Q: The target is acetolactate synthase from Chryseobacterium: MKTEHKEYTITAYTEDYFGLISRINAIFSRRRISIQTFHVGPSETETVKKFIIVIRETEESVQKITRQMEKQVDVLEVHYHKNPHFTAMEYAS

The starting antibody Fv, with its heavy chain (HC) and light chain (LC) each numbered sequentially, is: VH: QVQLKESGPGLVAPSQSLSITCTVSGFTLAKLTVNWVRQPPGKGLEWLGMIYPVGGTDYNSALKSRLSISKDNSKSQVFLKMNSLHTDDTARYYCARSRKHNLGYWGQGTTLTVSS VL: DIQMTQSPASLSASVGETVTITCRASGNIGEFVAWYQQKQGKSPQLLVYYADDLEDGVPSRFSGSGSGTQYSLKINSLQPEDFGSYYCQHKKDDRFTFGGGTKLEIK

The two are predicted to dock like this:
Amino acid sequence: MKTEHKEYTITAYTEDYFGLISRINAIFSRRRISIQTFHVGPSETETVKKFIIVIRETEESVQKITRQMEKQVDVLEVHYHKNPHFTAMEYAS
Amino acid sequence: QVQLKESGPGLVAPSQSLSITCTVSGFTLAKLTVNWVRQPPGKGLEWLGMIYPVGGTDYNSALKSRLSISKDNSKSQVFLKMNSLHTDDTARYYCARSRKHNLGYWGQGTTLTVSS
Amino acid sequence: DIQMTQSPASLSASVGETVTITCRASGNIGEFVAWYQQKQGKSPQLLVYYADDLEDGVPSRFSGSGSGTQYSLKINSLQPEDFGSYYCQHKKDDRFTFGGGTKLEIK
């Protein structure tokens, strides 16, 4: 029986630093988590980058990932929220 | 050195509005979240809300209809506005900087008394 | 909304004793739990975050623990400067919630 996973969007605000994308990606690959969406680009603030990462996991897993992301030296803040329409996306695939 | 300093009116009549300013230094307001917390006399801490680096806000659900948080990054100031004041809003009001889902740096607080 | 029940509301202990303060949540809150010390007339000061990580500069006699719905702050070998009020706090769903507080008095 499958543990019920929900879809979460993780938003991270970071400084602009080489190698950060690789370090963040490693957090997910070491946990063998399939990333649905990975976006990195400018934020509303010129010197701050914005990561948007979508995964399908338990909330416990998301909190552990968030804690690990926040420990990266160039990460300023990490937030997550549950996507309200995951069931529709899951059935479409 | 990280510092936060609150300033406000001190005494306000019921039904009026509160405006408190948090002036910050030692960090870039555009990069870190600032929170508002209050403490009624002799009572515990109550989180009011926060403003993110990019300007979005989240509020205590019980108070959301009366609260507004905004900021001016160029002046290093965060603003708390609360409408329709009651005597129960009498408290010390703090601003605090968050990181890693906690409140690591606090201002000294400013006392608001709501009394006719 | 998740409620935090902090116990005991007040506690008296002698210097050198070990004390434990507990927070219980009305539902699972995960690891985003912090503990604060507030001395009379002062702003709160962070002691512990992520349930069990000690803030820099905080004496090692303080420690946090817990999971799920119950979290604790332990103070080993209580010192005179440890008296004051203690608050737990969690963050879930973009909201912070504080426990009701524990007043620690030194006998």

A: All structures and binding changes discussed here are computed predictions, with no measurement to confirm them.

Q: The first variant is LC Y50D, in CDR-L2. What does trading a ring for an acid do?

A: The starting design has no reliable pose, so the tyrosine has no contacts to assign. The mutation is predicted to weaken binding, and the start remains the reference for comparison. The variant's pose is also uncertain, leaving the cause open.

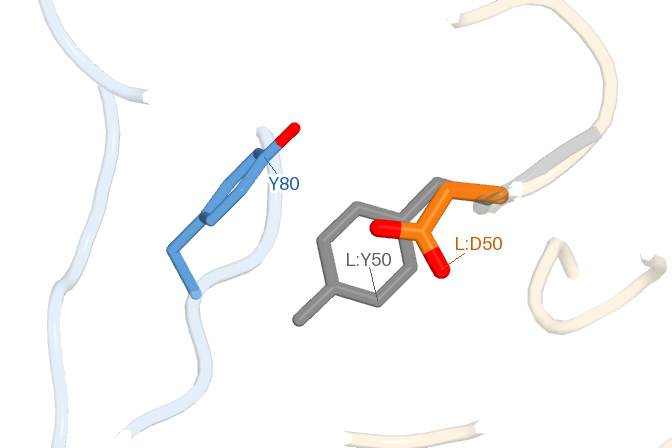
LC Y50D near target Y80, with the old binder laid onto the new pose, the old side chain gray, the new one orange and target residues blue. Dashes in these pictures mark polar contacts in a single prediction; the text goes by what most predictions agree on, which may be fewer bonds.

Q: What about LC F32Y + LC Y50F, which adds a hydroxyl in CDR-L1 and removes one in CDR-L2?

A: Neither original ring can be placed against the target with confidence. Predicted binding weakens, so the reference stays. No dependable pose emerges to explain why.

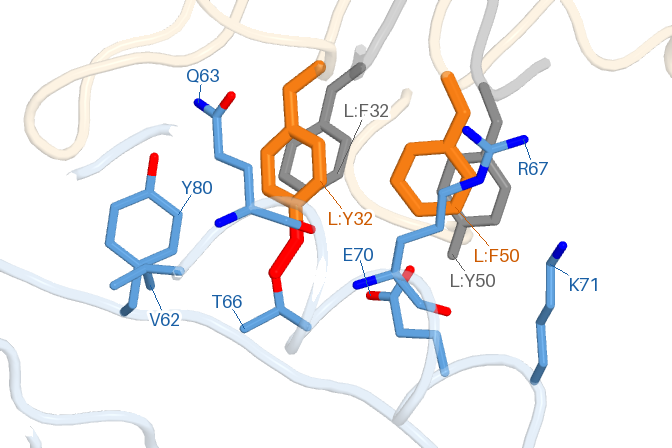
LC F32Y + LC Y50F, with target Q63, T66, R67, E70 and Y80.

Q: Next is LC K92R + LC D94N, in CDR-L3, again with no established contacts beforehand. How does it fare?

A: It is predicted to strengthen binding greatly and becomes the reference. The pose is now well defined: LC R92 packs against target E59 and forms a salt bridge with it, while LC N94 grazes target H79, Y80 and H81. Arginine may reach the helix's acid better than lysine, and removing a negative charge may also help, but the two effects are not separated.

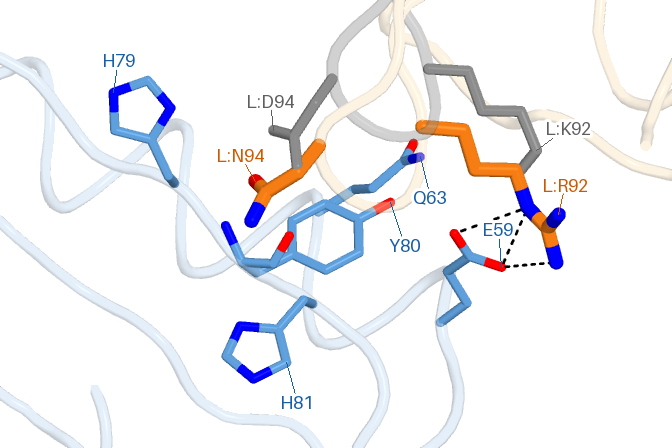
LC K92R + LC D94N, with target E59, Q63, H79, Y80 and H81.

Q: In CDR-H2, what happens with HC Y52F + HC P53H?

A: HC Y52 lies against target Y13 and H79. HC P53 touches target Y13 and E77, and its backbone hydrogen-bonds to target T45. The pair is predicted to weaken binding greatly. The phenylalanine contacts target E77 and H79, while the histidine hydrogen-bonds to E77 and loses the T45 bond. HC L32 and HC T33 lose contacts with target E77, suggesting that the altered loop unsettles neighboring CDR-H1.

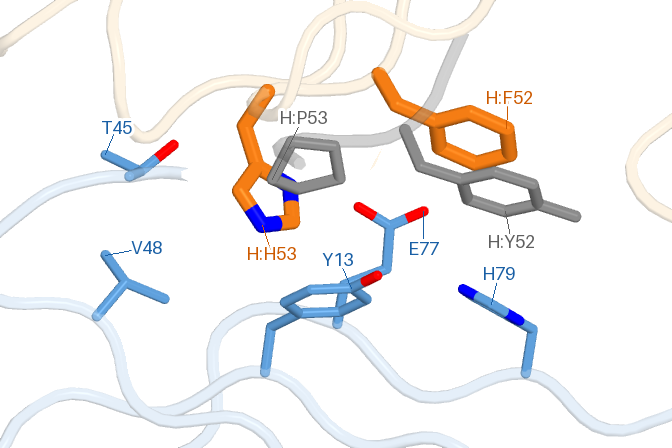
HC Y52F + HC P53H, with target Y13, T45, V48, E77 and H79.

Q: And LC I29L + LC D93N?

A: In CDR-L1, the backbone of LC I29 hydrogen-bonds to target Q63. In CDR-L3, LC D93 rests on target H81 and bonds to the backbone of target K82. Binding is predicted to weaken. Both hydrogen bonds survive, but the H81 packing goes. That loss may matter, although the leucine could contribute too.

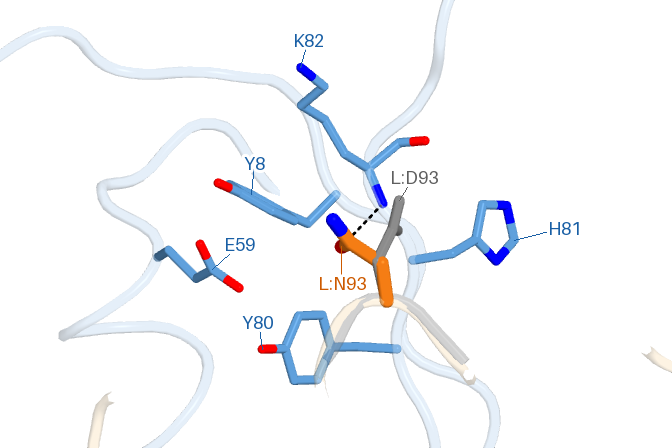
LC D93N, with target E59, Y80, H81 and K82.

Q: LC D53, in CDR-L2, forms a salt bridge with target R67, and LC N94 skims the strand around target Y80. What does LC D53E + LC N94D do?

A: This variant is predicted to weaken binding. The glutamate keeps the salt bridge and the aspartate stays in light contact, but LC K91 loses its hydrogen bond to target H79 and HC Y52 leaves target Y13. Restoring the charge at LC 94 may be unfavorable, though the longer acid at LC 53 cannot be ruled out.

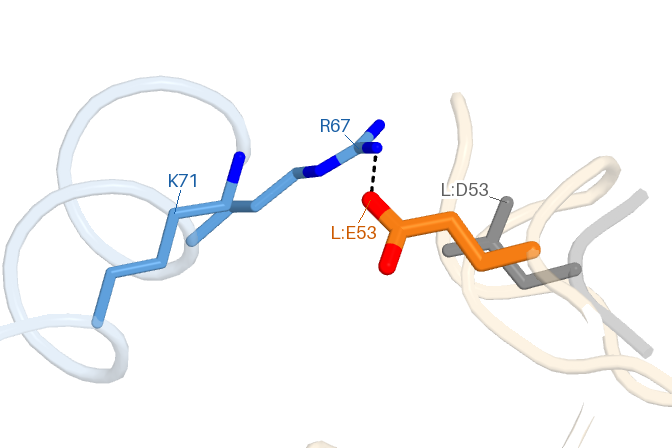
LC D53E, with target R67 and K71.

Q: How about HC P53F + LC D93S? The proline contacts target Y13, T45 and E77, and the aspartate contacts target H81 and K82.

A: The prediction is weaker binding. The phenylalanine spreads over target Y13, V48, L76 and E77, while the serine finds no lasting partner. CDR-H1 loses contacts with target L76 and E77, so the large ring may gain its surface at its neighbors' expense.

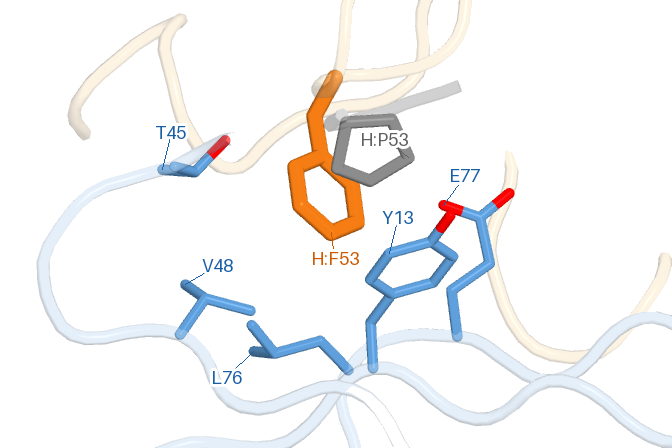
HC P53F, with target Y13, T45, V48, L76 and E77.

Q: HC A30, in CDR-H1, only brushes target T45, T47 and V48. What does HC A30E do?

A: It is predicted to weaken binding sharply, and the antibody can no longer be placed reliably. A long, charged side chain probably fits poorly against this target loop. Light contact need not mean spare room.

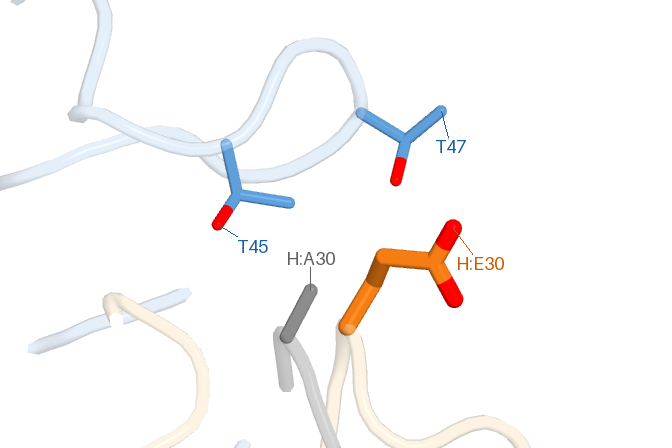
HC A30E, with target T45 and T47.

Q: What about HC P53F + LC N94S, replacing the proline on target Y13 and E77 and the asparagine beside target Y80?

A: Together they are predicted to weaken binding. The ring contacts target Y13 and V48, and the serine makes no persistent contact. HC L32 and HC T33 again lose contacts with target E77. Seeing this in both phenylalanine variants points toward bulk at HC 53, though neither isolates it.

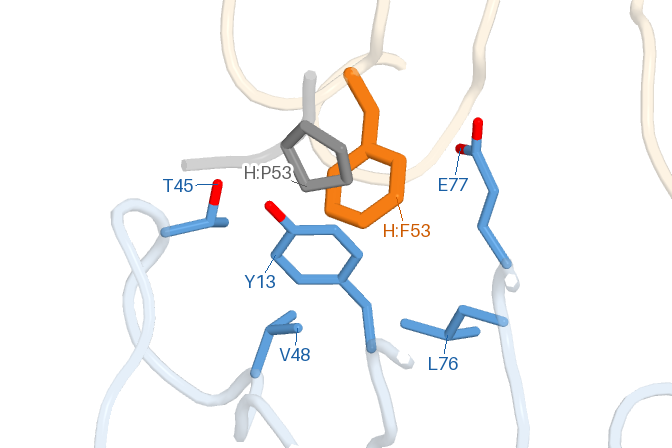
HC P53F, with target Y13, T45, V48, L76 and E77.

Q: Next comes HC L32H + LC D93E. The CDR-H1 leucine sits against target E77, and the aspartate meets target H81 and K82. What follows?

A: A large weakening of binding is predicted. The histidine hardly reaches target E77, the glutamate gives up the aspartate's contacts and approaches the like charge of target E59, and LC F32 comes off target T66. Lost packing and repulsion are both plausible causes.

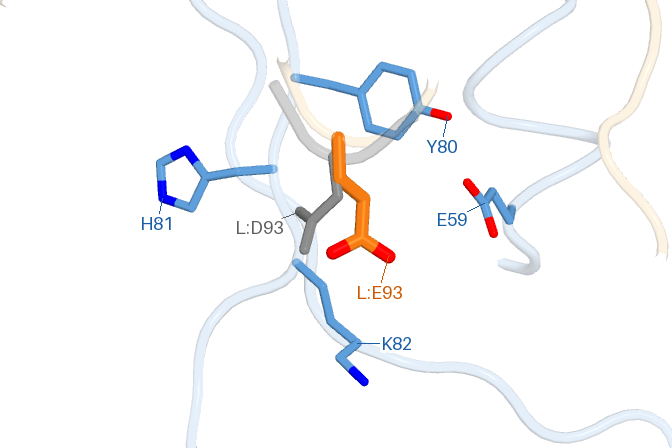
LC D93E, with target E59, Y80, H81 and K82.

Q: And HC K31L + HC Y52T?

A: HC K31, in CDR-H1, forms a salt bridge with target E15 and lies along target V48 and L76, while HC Y52 touches target Y13 and H79. Replacing them is predicted to weaken binding severely, and no trustworthy pose remains. Leucine cannot pair with an acid and threonine lacks the ring's reach, so either mutation could be responsible.

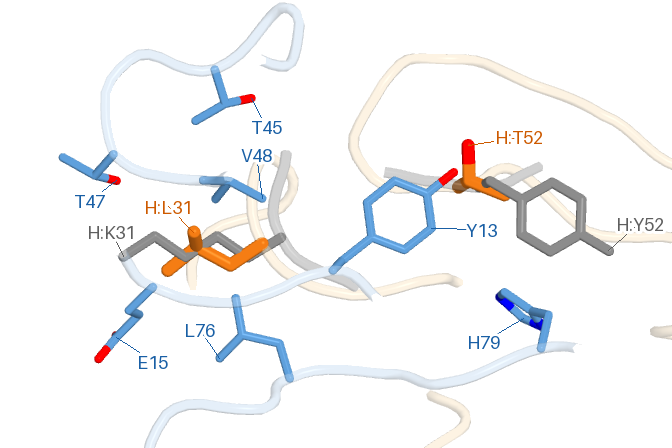
HC K31L + HC Y52T, with target Y13, E15, V48, L76 and H79.

Q: In CDR-H3, HC H101 contacts target T66 and E70, hydrogen-bonding to the latter. How does HC H101Q compare?

A: It is predicted to strengthen binding, and joins LC K92R + LC D94N in the reference. The glutamine keeps the packing and bond to target E70, gives up packing on T66 and adds a hydrogen bond to the backbone of target V78. Its flexible amide seems suited to linking the helix and the strand.

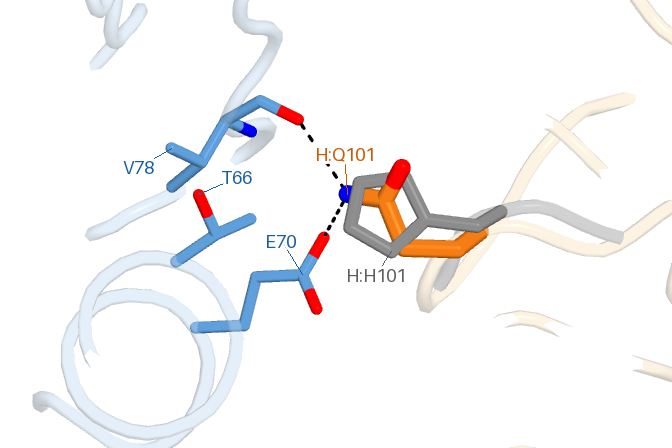
HC H101Q, with target T66, E70 and V78.

Q: LC F32 nestles against target Q63, T66 and Y80. What does LC F32Y do by itself?

A: Predicted binding weakens greatly. The tyrosine retains target Q63 and Y80 but swaps packing on T66 for a hydrogen bond, and HC V54 loses contact with target E44. The hydroxyl may crowd this spot, or cost more to strip of water than its bond repays.

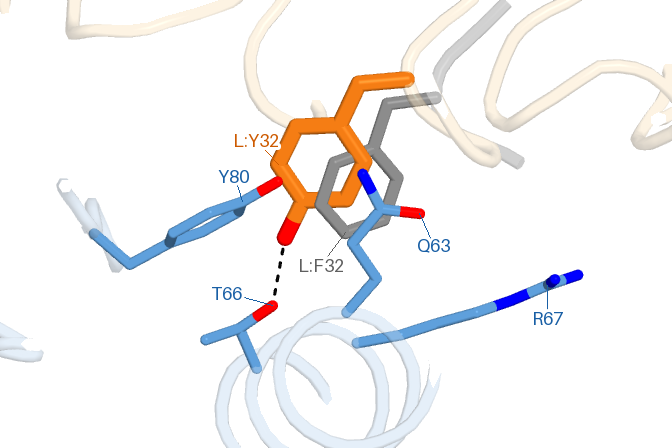
LC F32Y, with target Q63, T66, R67 and Y80.

Q: What about HC Y52I, where the tyrosine spans target Y13 and H79?

A: That is predicted to weaken binding substantially. Isoleucine keeps only target Y13. Elsewhere, HC L32 loses target E77, HC P53 loses target Y13 and LC F32 loses target Y80. The tyrosine's length and shape may help seat both chains, which fits the earlier variants carrying phenylalanine or threonine here.

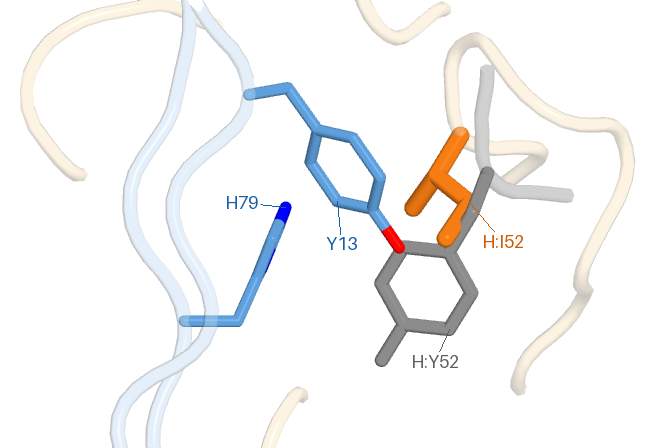
HC Y52I, with target Y13 and H79.

Q: HC L32Y + LC D53Q changes the leucine on target E77 and the aspartate paired with target R67. What is the result?

A: Predicted binding is essentially unchanged, and the reference stays. The tyrosine still lies against target E77, while the glutamine loses the salt bridge and only grazes R67. Either both mutations are tolerated or their effects offset each other.

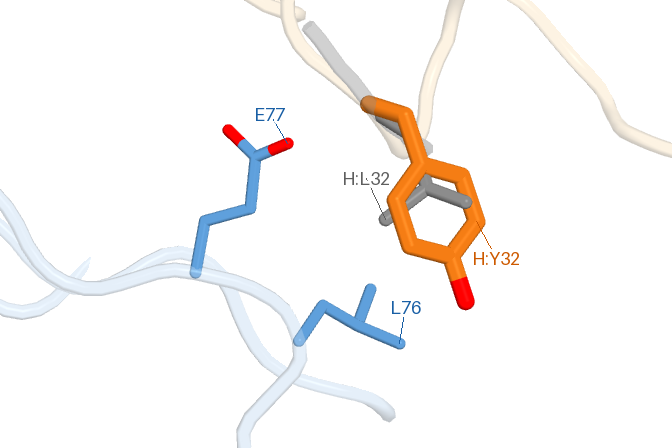
HC L32Y, with target L76 and E77.

Q: And HC L32K + LC Y50W?

A: The leucine contacts target E77, while LC Y50 leans on target R67 and hydrogen-bonds to target E70. The variant is predicted to weaken binding. Lysine keeps the E77 contact and bonds to the backbone of target L76. Tryptophan covers target R67 and E70 without the hydrogen bond, and HC Y52 loses target Y13. Those losses may outweigh the gains, but neither mutation is tested alone.

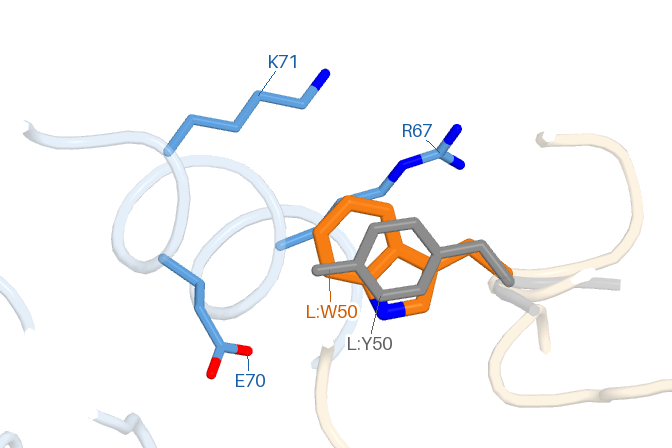
LC Y50W, with target R67, E70 and K71.

Q: What of LC F32I + LC D93E? The ring touches target Q63, T66 and Y80, and the aspartate touches target H81 and K82.

A: This pair is predicted to strengthen binding and is carried into the reference. LC I32 packs against target Q63 and LC E93 against target Y80, each also bonding to its partner through its own backbone. HC A30 gains a backbone hydrogen bond to target T47, HC K100 a salt bridge with target E70, and HC Q101 a hydrogen bond to target T66.

The smaller isoleucine may let the whole Fv settle differently, even though LC E93 sits near the like charge of target E59. Credit belongs to the pair, since the same glutamate fares poorly alongside HC L32H.

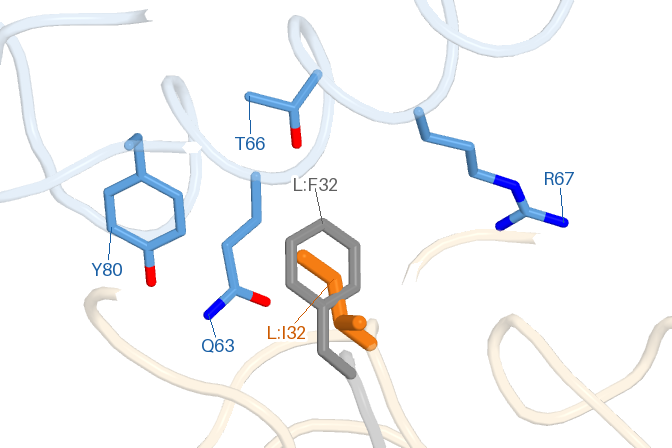
LC F32I, with target Q63, T66, R67 and Y80.

Q: In this reference HC P53 rests on target Y13. What does HC P53L do?

A: Binding is predicted to weaken greatly. Leucine contacts target Y13 and E77, but HC A30 loses target T47 and HC L32 loses target E77, while HC Q101 returns to target E70 and V78. As with histidine and phenylalanine here, a larger residue without proline's backbone constraint appears to dislodge CDR-H1.

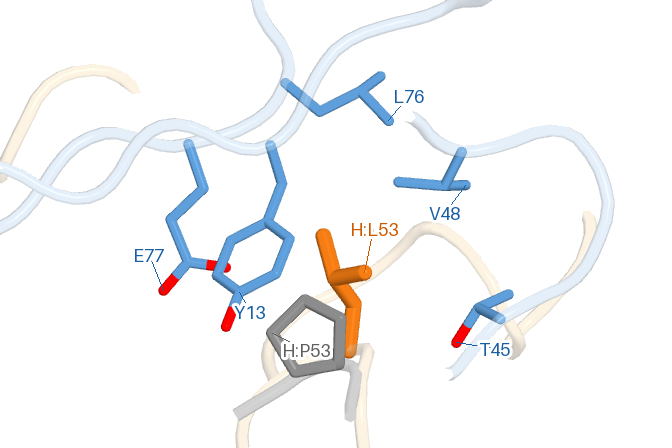
HC P53L, with target Y13, T45, V48, L76 and E77.

Q: Which design comes out best overall?

A: It carries HC H101Q + LC F32I + LC K92R + LC D93E + LC D94N and is predicted to bind far more strongly than the start, with a confidently modelled interface. Its sequence is: VH: QVQLKESGPGLVAPSQSLSITCTVSGFTLAKLTVNWVRQPPGKGLEWLGMIYPVGGTDYNSALKSRLSISKDNSKSQVFLKMNSLHTDDTARYYCARSRKQNLGYWGQGTTLTVSS VL: DIQMTQSPASLSASVGETVTITCRASGNIGEIVAWYQQKQGKSPQLLVYYADDLEDGVPSRFSGSGSGTQYSLKINSLQPEDFGSYYCQHKRENRFTFGGGTKLEIK

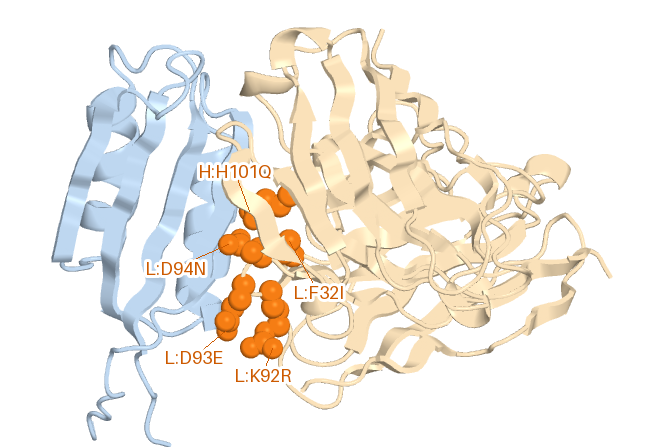
The final complex, with the target pale blue, the binder pale orange and side chains that differ from the start as orange spheres.

Q: What does this target want from a binder?

A: Along the target's helix, the predictions favor complementary charges: LC R92 for target E59, HC K100 for target E70, and the acids LC E31, LC D52 and LC D53 for the patch of target K64, R67 and K71. The acid at LC 53 may be dispensable. They also favor LC Y50 bonding to target E70, a flexible amide at HC 101 near target T66, and a compact hydrophobic LC I32 at target Q63, in combination with LC E93.

On the strands and adjoining loops, they favor a small HC A30 by target T47, a positive HC K31 by target E15, tyrosine at HC 52 against target H79 and proline at HC 53 against target Y13. HC L32 packs against target E77 while HC T33 hydrogen-bonds to it, and LC K91 and a neutral LC N94 bond to the target's strand backbone.

The predictions argue against glutamate at HC 30, tyrosine at LC 32, replacing HC Y52 and adding bulk at HC 53. A new local contact is often outweighed when neighboring loops lose theirs.